# Designing a minibinder against bacterial ribosomal protein bL21

This site on the large ribosomal subunit protein bL21 asks a binder to cover greasy side chains while satisfying the polar groups around them. The target's strands carry Ile4, Leu41, Leu42, Val49 and Leu51 alongside Tyr2, Gln11, Lys13 and Arg44, with Gly52, Asn53 and Pro54 in an adjoining loop.

Target sequence: MYAIVEAGGKQHKVEVGQRVLVERIWPEAEAGTQVTFDRVLLVRTDQAVRLGNPTVAGATVKATVLRPLRGEKVIVFKKKRRKQYRRTKGHRQNLFEVRIDAIEA

The starting binder has 81 residues and meets the site with two helices and their connecting loop: GEEEDEELEEQAENILMIMNFFLREGGKGYSKAEYKEIRKMAQKLMDSLSKRIKKKGNKRLESLYKELKKTLKKLEKAFEQ

Folding the sequences together gives this model.
Amino acid sequence: MYAIVEAGGKQHKVEVGQRVLVERIWPEAEAGTQVTFDRVLLVRTDQAVRLGNPTVAGATVKATVLRPLRGEKVIVFKKKRRKQYRRTKGHRQNLFEVRIDAIEA
Amino acid sequence: GEEEDEELEEQAENILMIMNFFLREGGKGYSKAEYKEIRKMAQKLMDSLSKRIKKKGNKRLESLYKELKKTLKKLEKAFEQ
Repeated sequence: MYAIVEAGGKQHKVEVGQRVLVERIWPEAEAGTQVTFDRVLLVRTDQAVRLGNPTVAGATVKATVLRPLRGEKVIVFKKKRRKQYRRTKGHRQNLFEVRIDAIEA
Repeated sequence: GEEEDEELEEQAENILMIMNFFLREGGKGYSKAEYKEIRKMAQKLMDSLSKRIKKKGNKRLESLYKELKKTLKKLEKAFEQ
């Protein structure tokens, strides 16, 4: 059984017991906090595949925040008019490592 | 109406996102069951898009229809082993 969830504009394939790195989409969460992925795009069970439109109705994924992390540096390109200079700004993603506790479908 | 077109657009964009997710995985992590459900939904949406395109020209709906068809063929080829 697995699900595909959307978090922070990214898709993650998740299974119960898995540890996943996700963007911090829960502003008050910290280590030990129980969190929920509300945007479940697909659920696969032994019996069926359910596709969301845009999300699977009644489906949620429960997880526990294990620890905060800083991800890889992300370079943000800013473009201005014809006389452009590129200003490369390093931006590290603020991430959580979460453990998937349950897929409720 | 305009709301129906927006709903079809959102549905098509979501199924495309799922298909492209699986294609980025190199065809790994999905099986015949996922493919069958994706094909069923994509075909249903293509049928709905075709009907709306016939009634009223809409370049965005036409673009989504073509992209659905193209992406579904890619997914089918990646699945056939």

All structures and binding outcomes here are computed predictions, not measurements. Each variant mutates the baseline, meaning the best binder so far, and is compared with it.

## Met41Arg

Predicted binding after Met41Arg is better than the baseline's. Methionine, in helix 2, only rests against target Leu51. Arginine keeps that contact, reaches target Asn53 and hydrogen-bonds to the backbone of Leu51 and Gly52. Its long stem and polar tip seem to suit this border between strand and loop. Arg41 is carried forward.

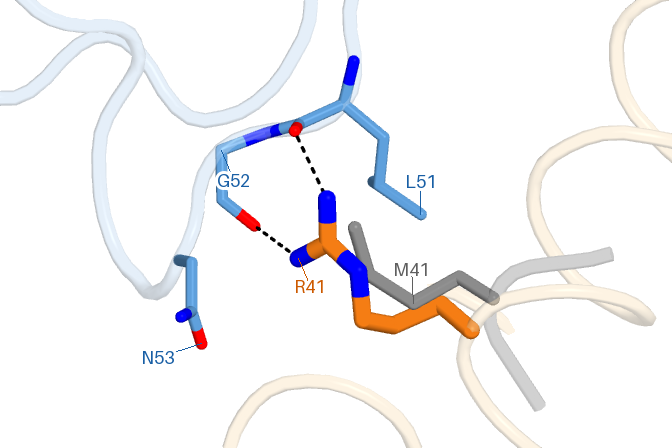
Met41Arg near target Leu51, Gly52 and Asn53, with the old side chain gray, the new one orange and target residues blue. Here and below, any dashes link polar atoms that lie close in one sampled model; the discussion ignores those that don't recur across predictions.

## Asn14Phe/Glu34Leu

For Asn14Phe/Glu34Leu, the computed result is a large loss in binding. In helix 1, Phe14 touches more target surface but gives up asparagine's hydrogen bond to the target's Pro54 backbone. Leu34, in helix 2, keeps target Val49 but loses the hydrogen bond to Tyr2 and the salt bridge with Arg44. Either polar loss could be responsible.

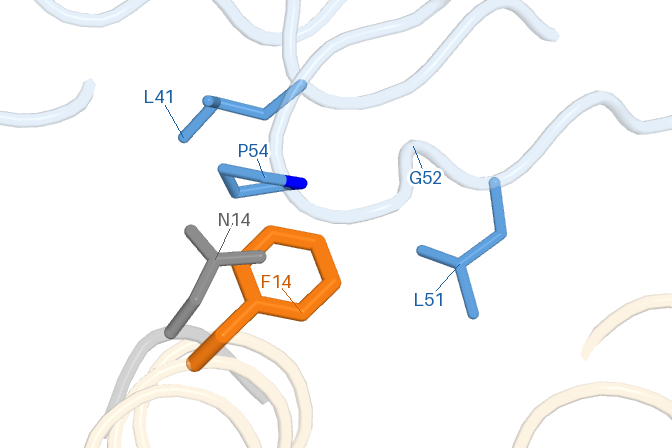
Asn14Phe beside target Leu41, Leu51, Gly52 and Pro54.

## Phe21Tyr

Phe21Tyr yields a predicted looser binder. The helix 1 ring stays on target Ile4 but trades Lys13 for Gln11, and binder Tyr30 loses target Tyr2 and Lys13. The added hydroxyl finds no hydrogen bond with the target and may disturb the local fit.

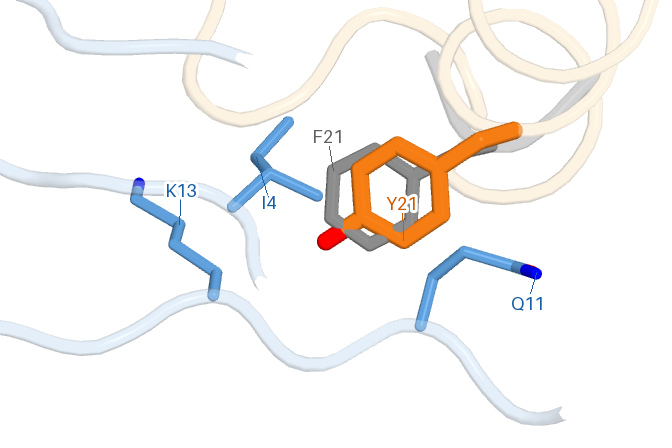
Phe21Tyr with target Ile4, Gln11 and Lys13.

## Ile18Tyr/Tyr30Leu

Modelled binding after Ile18Tyr/Tyr30Leu is far worse, with no reliable bound arrangement. In the baseline, Ile18 on helix 1 sits against target Leu41 and Leu51, while loop residue Tyr30 contacts target Tyr2 and hydrogen-bonds to Lys13. Crowding at 18 or losing the ring at 30 could each matter.

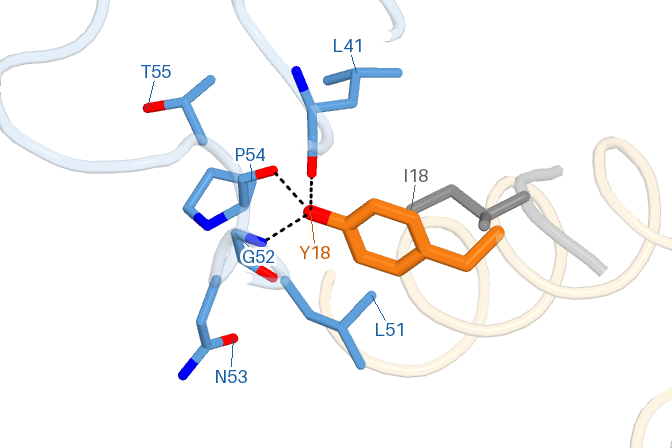
Ile18Tyr near target Leu41, Leu51 and the Gly52 to Thr55 stretch.

## Glu34Tyr/Arg41Gln

The prediction for Glu34Tyr/Arg41Gln is a large loss, and the binder cannot be placed with confidence. Tyrosine lacks the charge that pairs with target Arg44, and glutamine may be too short for arginine's backbone hydrogen bonds. Their effects cannot be separated.

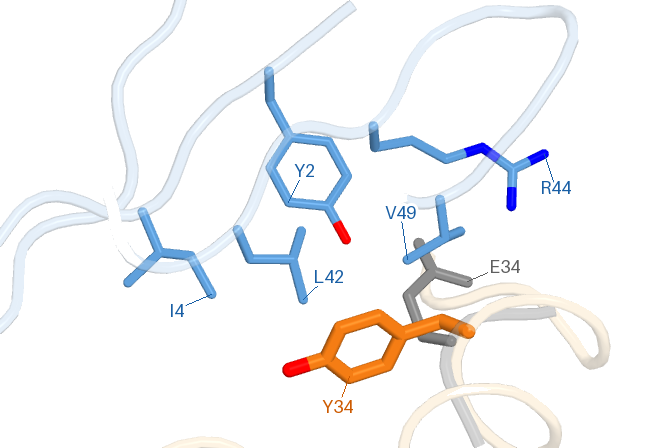
Glu34Tyr laid onto the earlier design's pose, with target Tyr2, Arg44 and Val49.

## Ile15Arg/Arg24Phe

Ile15Arg/Arg24Phe gives a binder expected to be far looser, with an uncertain binding mode. Both positions are in helix 1, where Ile15 leans on target Leu51 and Arg24 only grazes target Gln11. These modest contacts do not explain such a large drop.

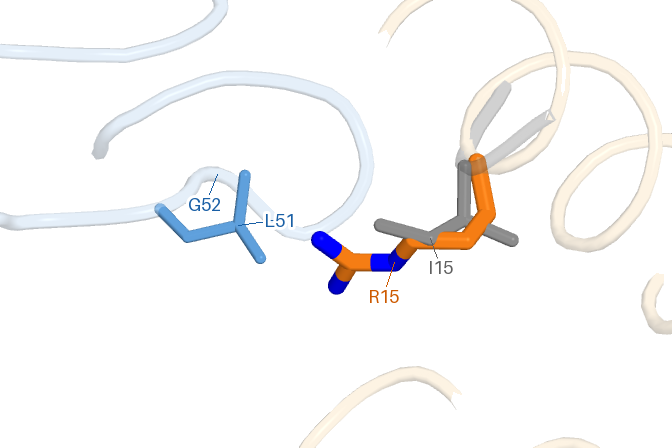
Ile15Arg laid onto the earlier design's pose, near target Leu51 and Gly52.

## Asn14Ser/Ala33Glu

Predicted binding improves after Asn14Ser/Ala33Glu. Serine preserves the hydrogen bond to the target's Pro54 backbone with less bulk. In helix 2, alanine hardly reaches the target, whereas Glu33 forms a salt bridge with Arg44. That charge pairing may help, though other contacts shift too, including binder Tyr30 leaving the target. The pair becomes the baseline.

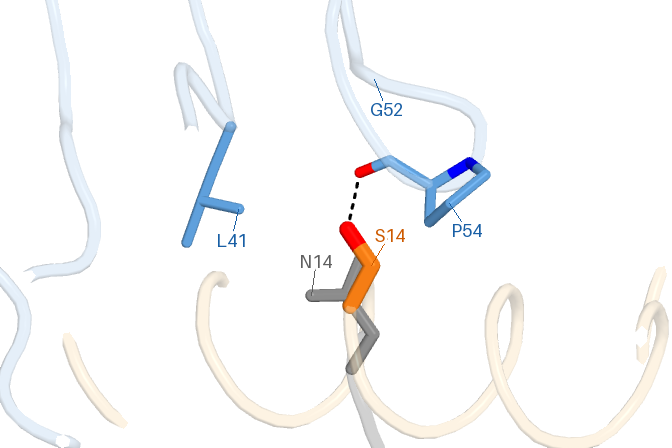
Asn14Ser beside target Leu41, Gly52 and Pro54.

## Ser14Gln/Glu33Phe

With Ser14Gln/Glu33Phe, computed binding shows a loss. Gln14 still hydrogen-bonds to target Pro54, but Phe33 exchanges the Arg44 salt bridge for contact with target Val49. Binder Glu10 and Arg41 also lose touch with target Pro54 and Asn53, respectively. The new hydrophobic contact apparently does not compensate.

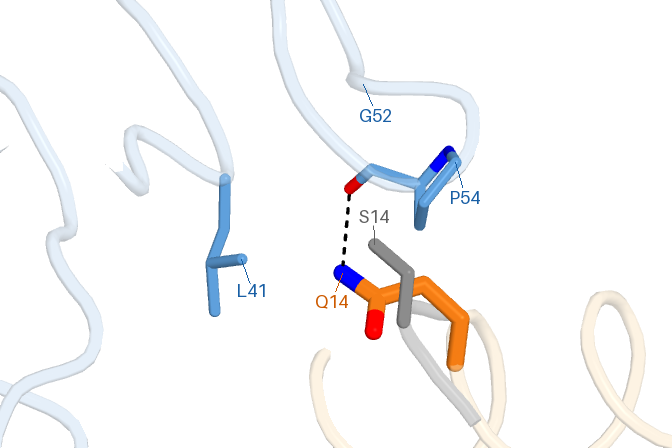
Ser14Gln beside target Leu41, Gly52 and Pro54.

## Ile15Thr/Glu34Asp

Ile15Thr/Glu34Asp yields a much looser binder in the prediction. Ile15 only brushes target Leu51, and threonine makes no lasting contact. The shorter Asp34 forms a salt bridge with target Arg44 but lets go of Tyr2 and Val49. Losing the Tyr2 hydrogen bond may contribute, though neither mutation is isolated.

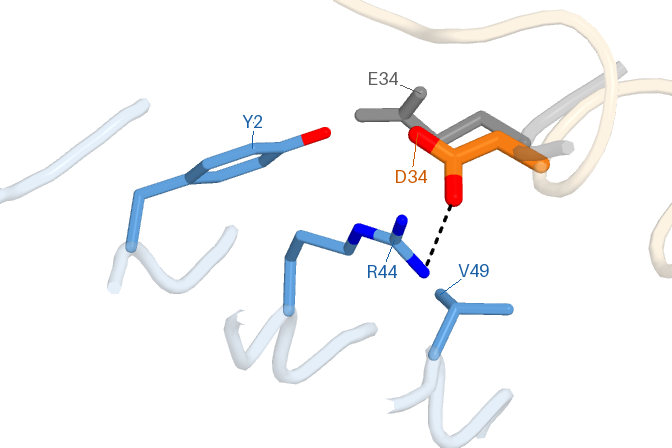
Glu34Asp with target Tyr2, Arg44 and Val49.

## Ser14Leu/Ile18Leu

Binding after Ser14Leu/Ile18Leu is predicted to be far worse, and no dependable complex emerges. Leucine at 14 cannot supply serine's hydrogen bond. At 18, it moves the side-chain branch point, which may spoil the fit against target Leu41 and Leu42.

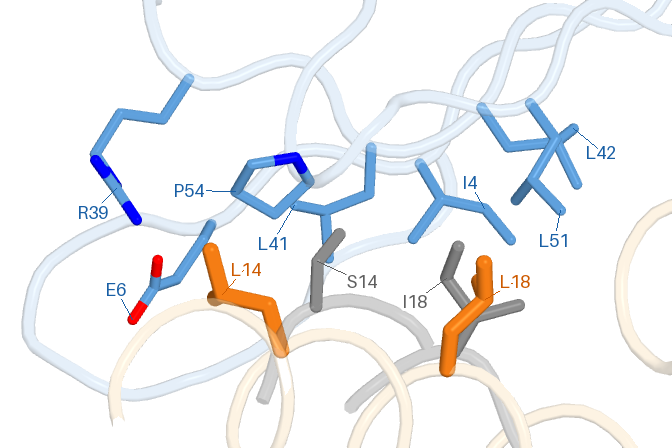
Ser14Leu/Ile18Leu amid target Ile4, Leu41, Leu42, Leu51 and Pro54.

## Ile18Phe/Glu34Phe

The modelled result for Ile18Phe/Glu34Phe is a large loss, with the binder's placement unresolved. One ring replaces the compact side chain on target Leu41 and Leu42, and the other removes the hydrogen bond to target Tyr2. Crowding and an unsatisfied polar group are both plausible causes.

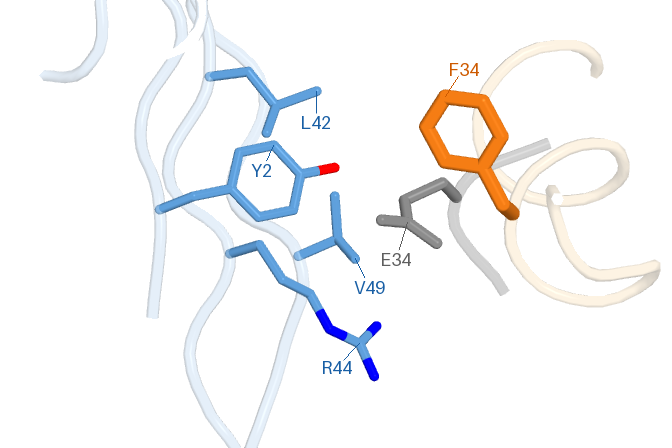
Glu34Phe laid onto the earlier design's pose, with target Tyr2, Leu42, Arg44 and Val49.

## Tyr30Phe/Glu33Trp

Tyr30Phe/Glu33Trp produces a predicted tighter binder. Neither ring at 30 holds a steady target contact here. Trp33 surrenders the salt bridge but spreads across target Arg44, Asp46, Gln47, Ala48 and Val49. This coverage, much broader than Phe33 offered, is the likelier explanation. Both mutations are kept.

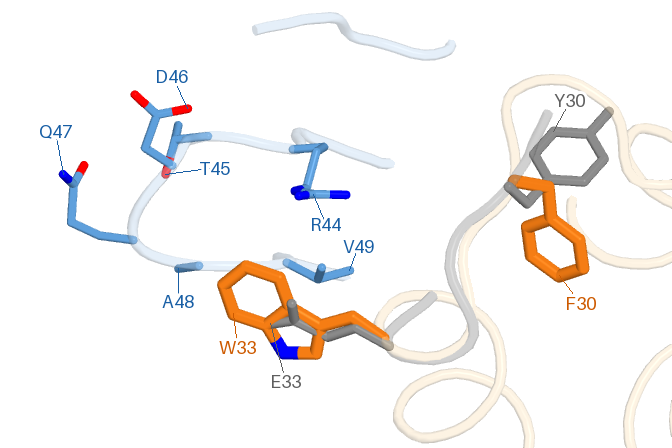
Tyr30Phe/Glu33Trp with the target stretch from Arg44 to Val49.

## Met17Leu/Trp33Gln

Computed binding is worse after Met17Leu/Trp33Gln. In helix 1, Met17 reaches target Glu6, Gln11 and Leu41, while leucine retains only Leu41. Gln33 hydrogen-bonds to target Arg44 and touches Val49 but leaves Asp46 through Ala48. Reduced coverage at either position could account for the decline.

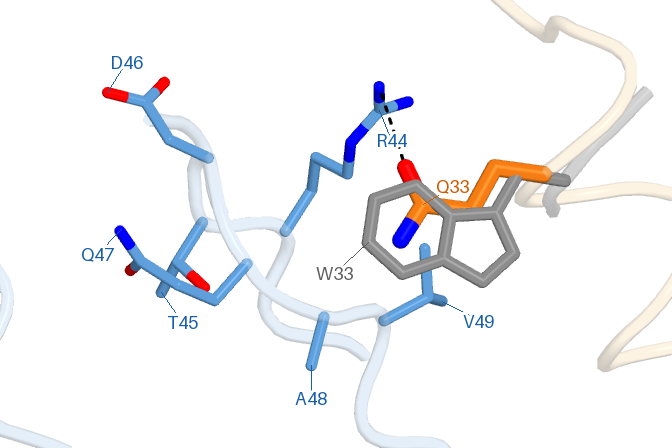
Trp33Gln with the target stretch from Arg44 to Val49.

## Phe21Leu/Ile38Val

For Phe21Leu/Ile38Val, the prediction is a gain in binding. Both smaller residues keep their partners: Leu21 meets target Ile4, Gln11 and Lys13, and Val38 in helix 2 meets target Leu51. Binder Met17 gains contact with target Gly9 and a backbone hydrogen bond to target Gln11, so less bulk may let the helices settle better. This becomes the baseline.

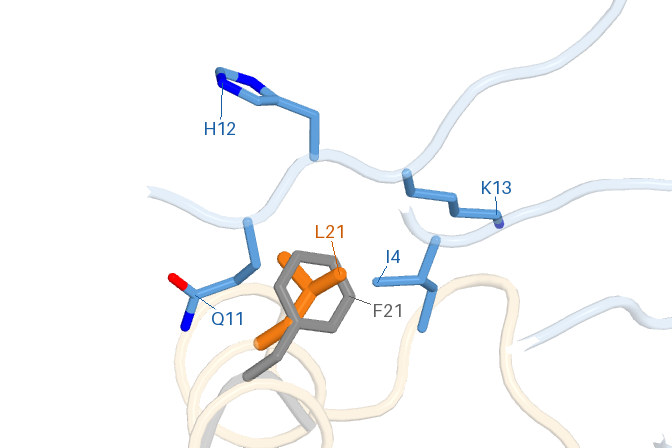
Phe21Leu with target Ile4, Gln11, His12 and Lys13.

## Ile18Met

Ile18Met makes the binder far looser by prediction and leaves no trustworthy docked structure. Here position 18 changes alone. Methionine is also hydrophobic, so target Leu41 and Leu42 probably need isoleucine's compact, branched shape, which fits the losses seen in variants carrying tyrosine, leucine or phenylalanine there.

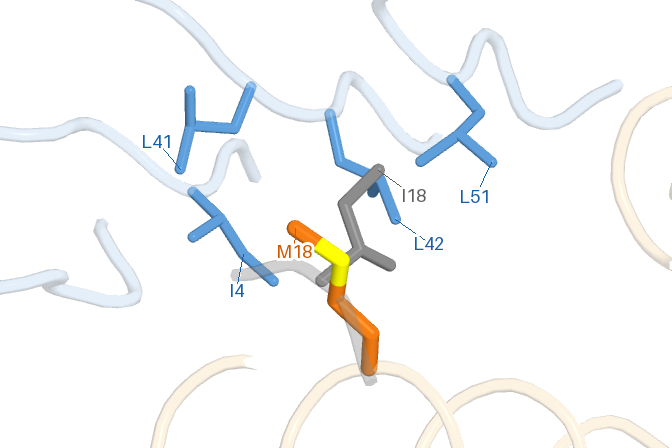
Ile18Met among target Ile4, Leu41, Leu42 and Leu51.

## Gly27Lys/Trp33Glu

Expected binding after Gly27Lys/Trp33Glu falls below the baseline's. Loop position 27 has no stable target contact either way. Glu33 restores the salt bridge with target Arg44 but gives up tryptophan's broad footprint. That suggests coverage is worth more here, although replacing glycine could also alter the loop.

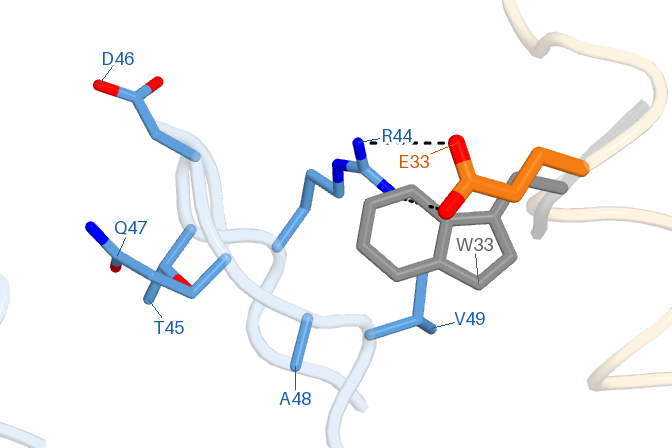
Trp33Glu with the target stretch from Arg44 to Val49.

## Gln11Lys/Glu34Asp

For Gln11Lys/Glu34Asp, predicted binding is about level with the baseline, which stays in place. Binder Lys11, in helix 1, still touches target Asn53 but loses glutamine's hydrogen bond. Asp34 drops target Val49 yet holds both the Tyr2 hydrogen bond and the Arg44 salt bridge. Aspartate therefore seems tolerable when it reaches both partners, though the background and companion mutation differ from its earlier appearance.

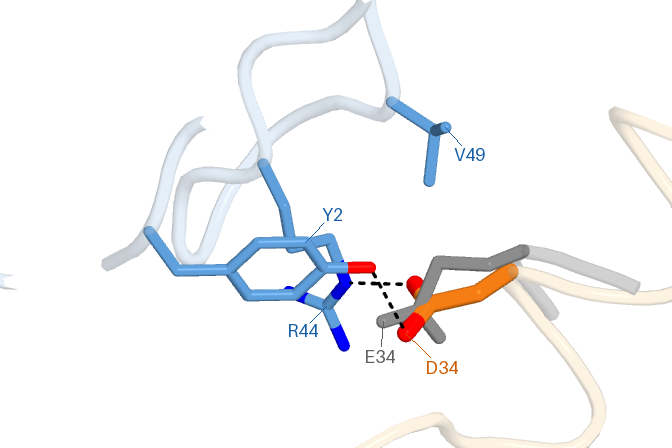
Glu34Asp shown against target Tyr2, Arg44 and Val49.

## What this target wants from a binder

The best design is the Phe21Leu/Ile38Val variant, which carries Asn14Ser/Phe21Leu/Tyr30Phe/Ala33Trp/Ile38Val/Met41Arg relative to the start. It is predicted to bind far better than the starting binder, with a confidently modelled interface.

Final sequence: GEEEDEELEEQAESILMIMNLFLREGGKGFSKWEYKEVRKRAQKLMDSLSKRIKKKGNKRLESLYKELKKTLKKLEKAFEQ

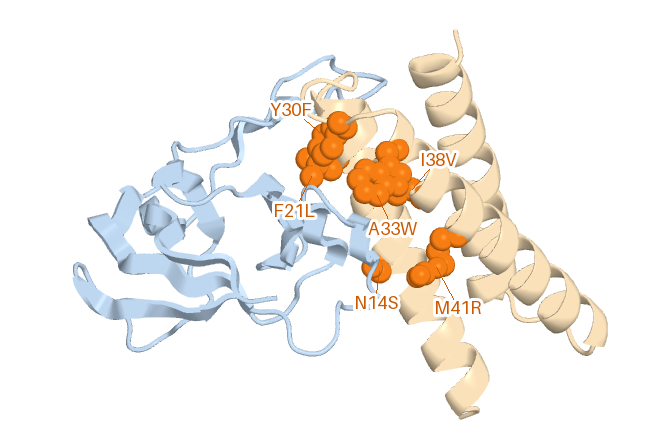
The final complex, with the target pale blue, the binder pale orange and side chains that differ from the start as orange spheres.

The predictions favor a closely fitted hydrophobic center: binder Ile18 against target Leu41 and Leu42, with modest aliphatic residues at 21 and 38 facing target Ile4 and Leu51. Flexible Met17 and broad Trp33 extend the coverage, the latter over target Arg44 to Val49.

Around that center, they favor a small hydrogen-bond donor at binder position 14 for the target's Pro54 backbone, an acid at 34 that reaches target Tyr2 and Arg44, and arginine at 41 for the backbone around target Gly52.

They argue against replacing Ile18 or putting tyrosine at 21. Hydrophobic replacements at 14 or 34 and smaller residues in place of Trp33 also look unfavorable, though that evidence comes only from paired mutations.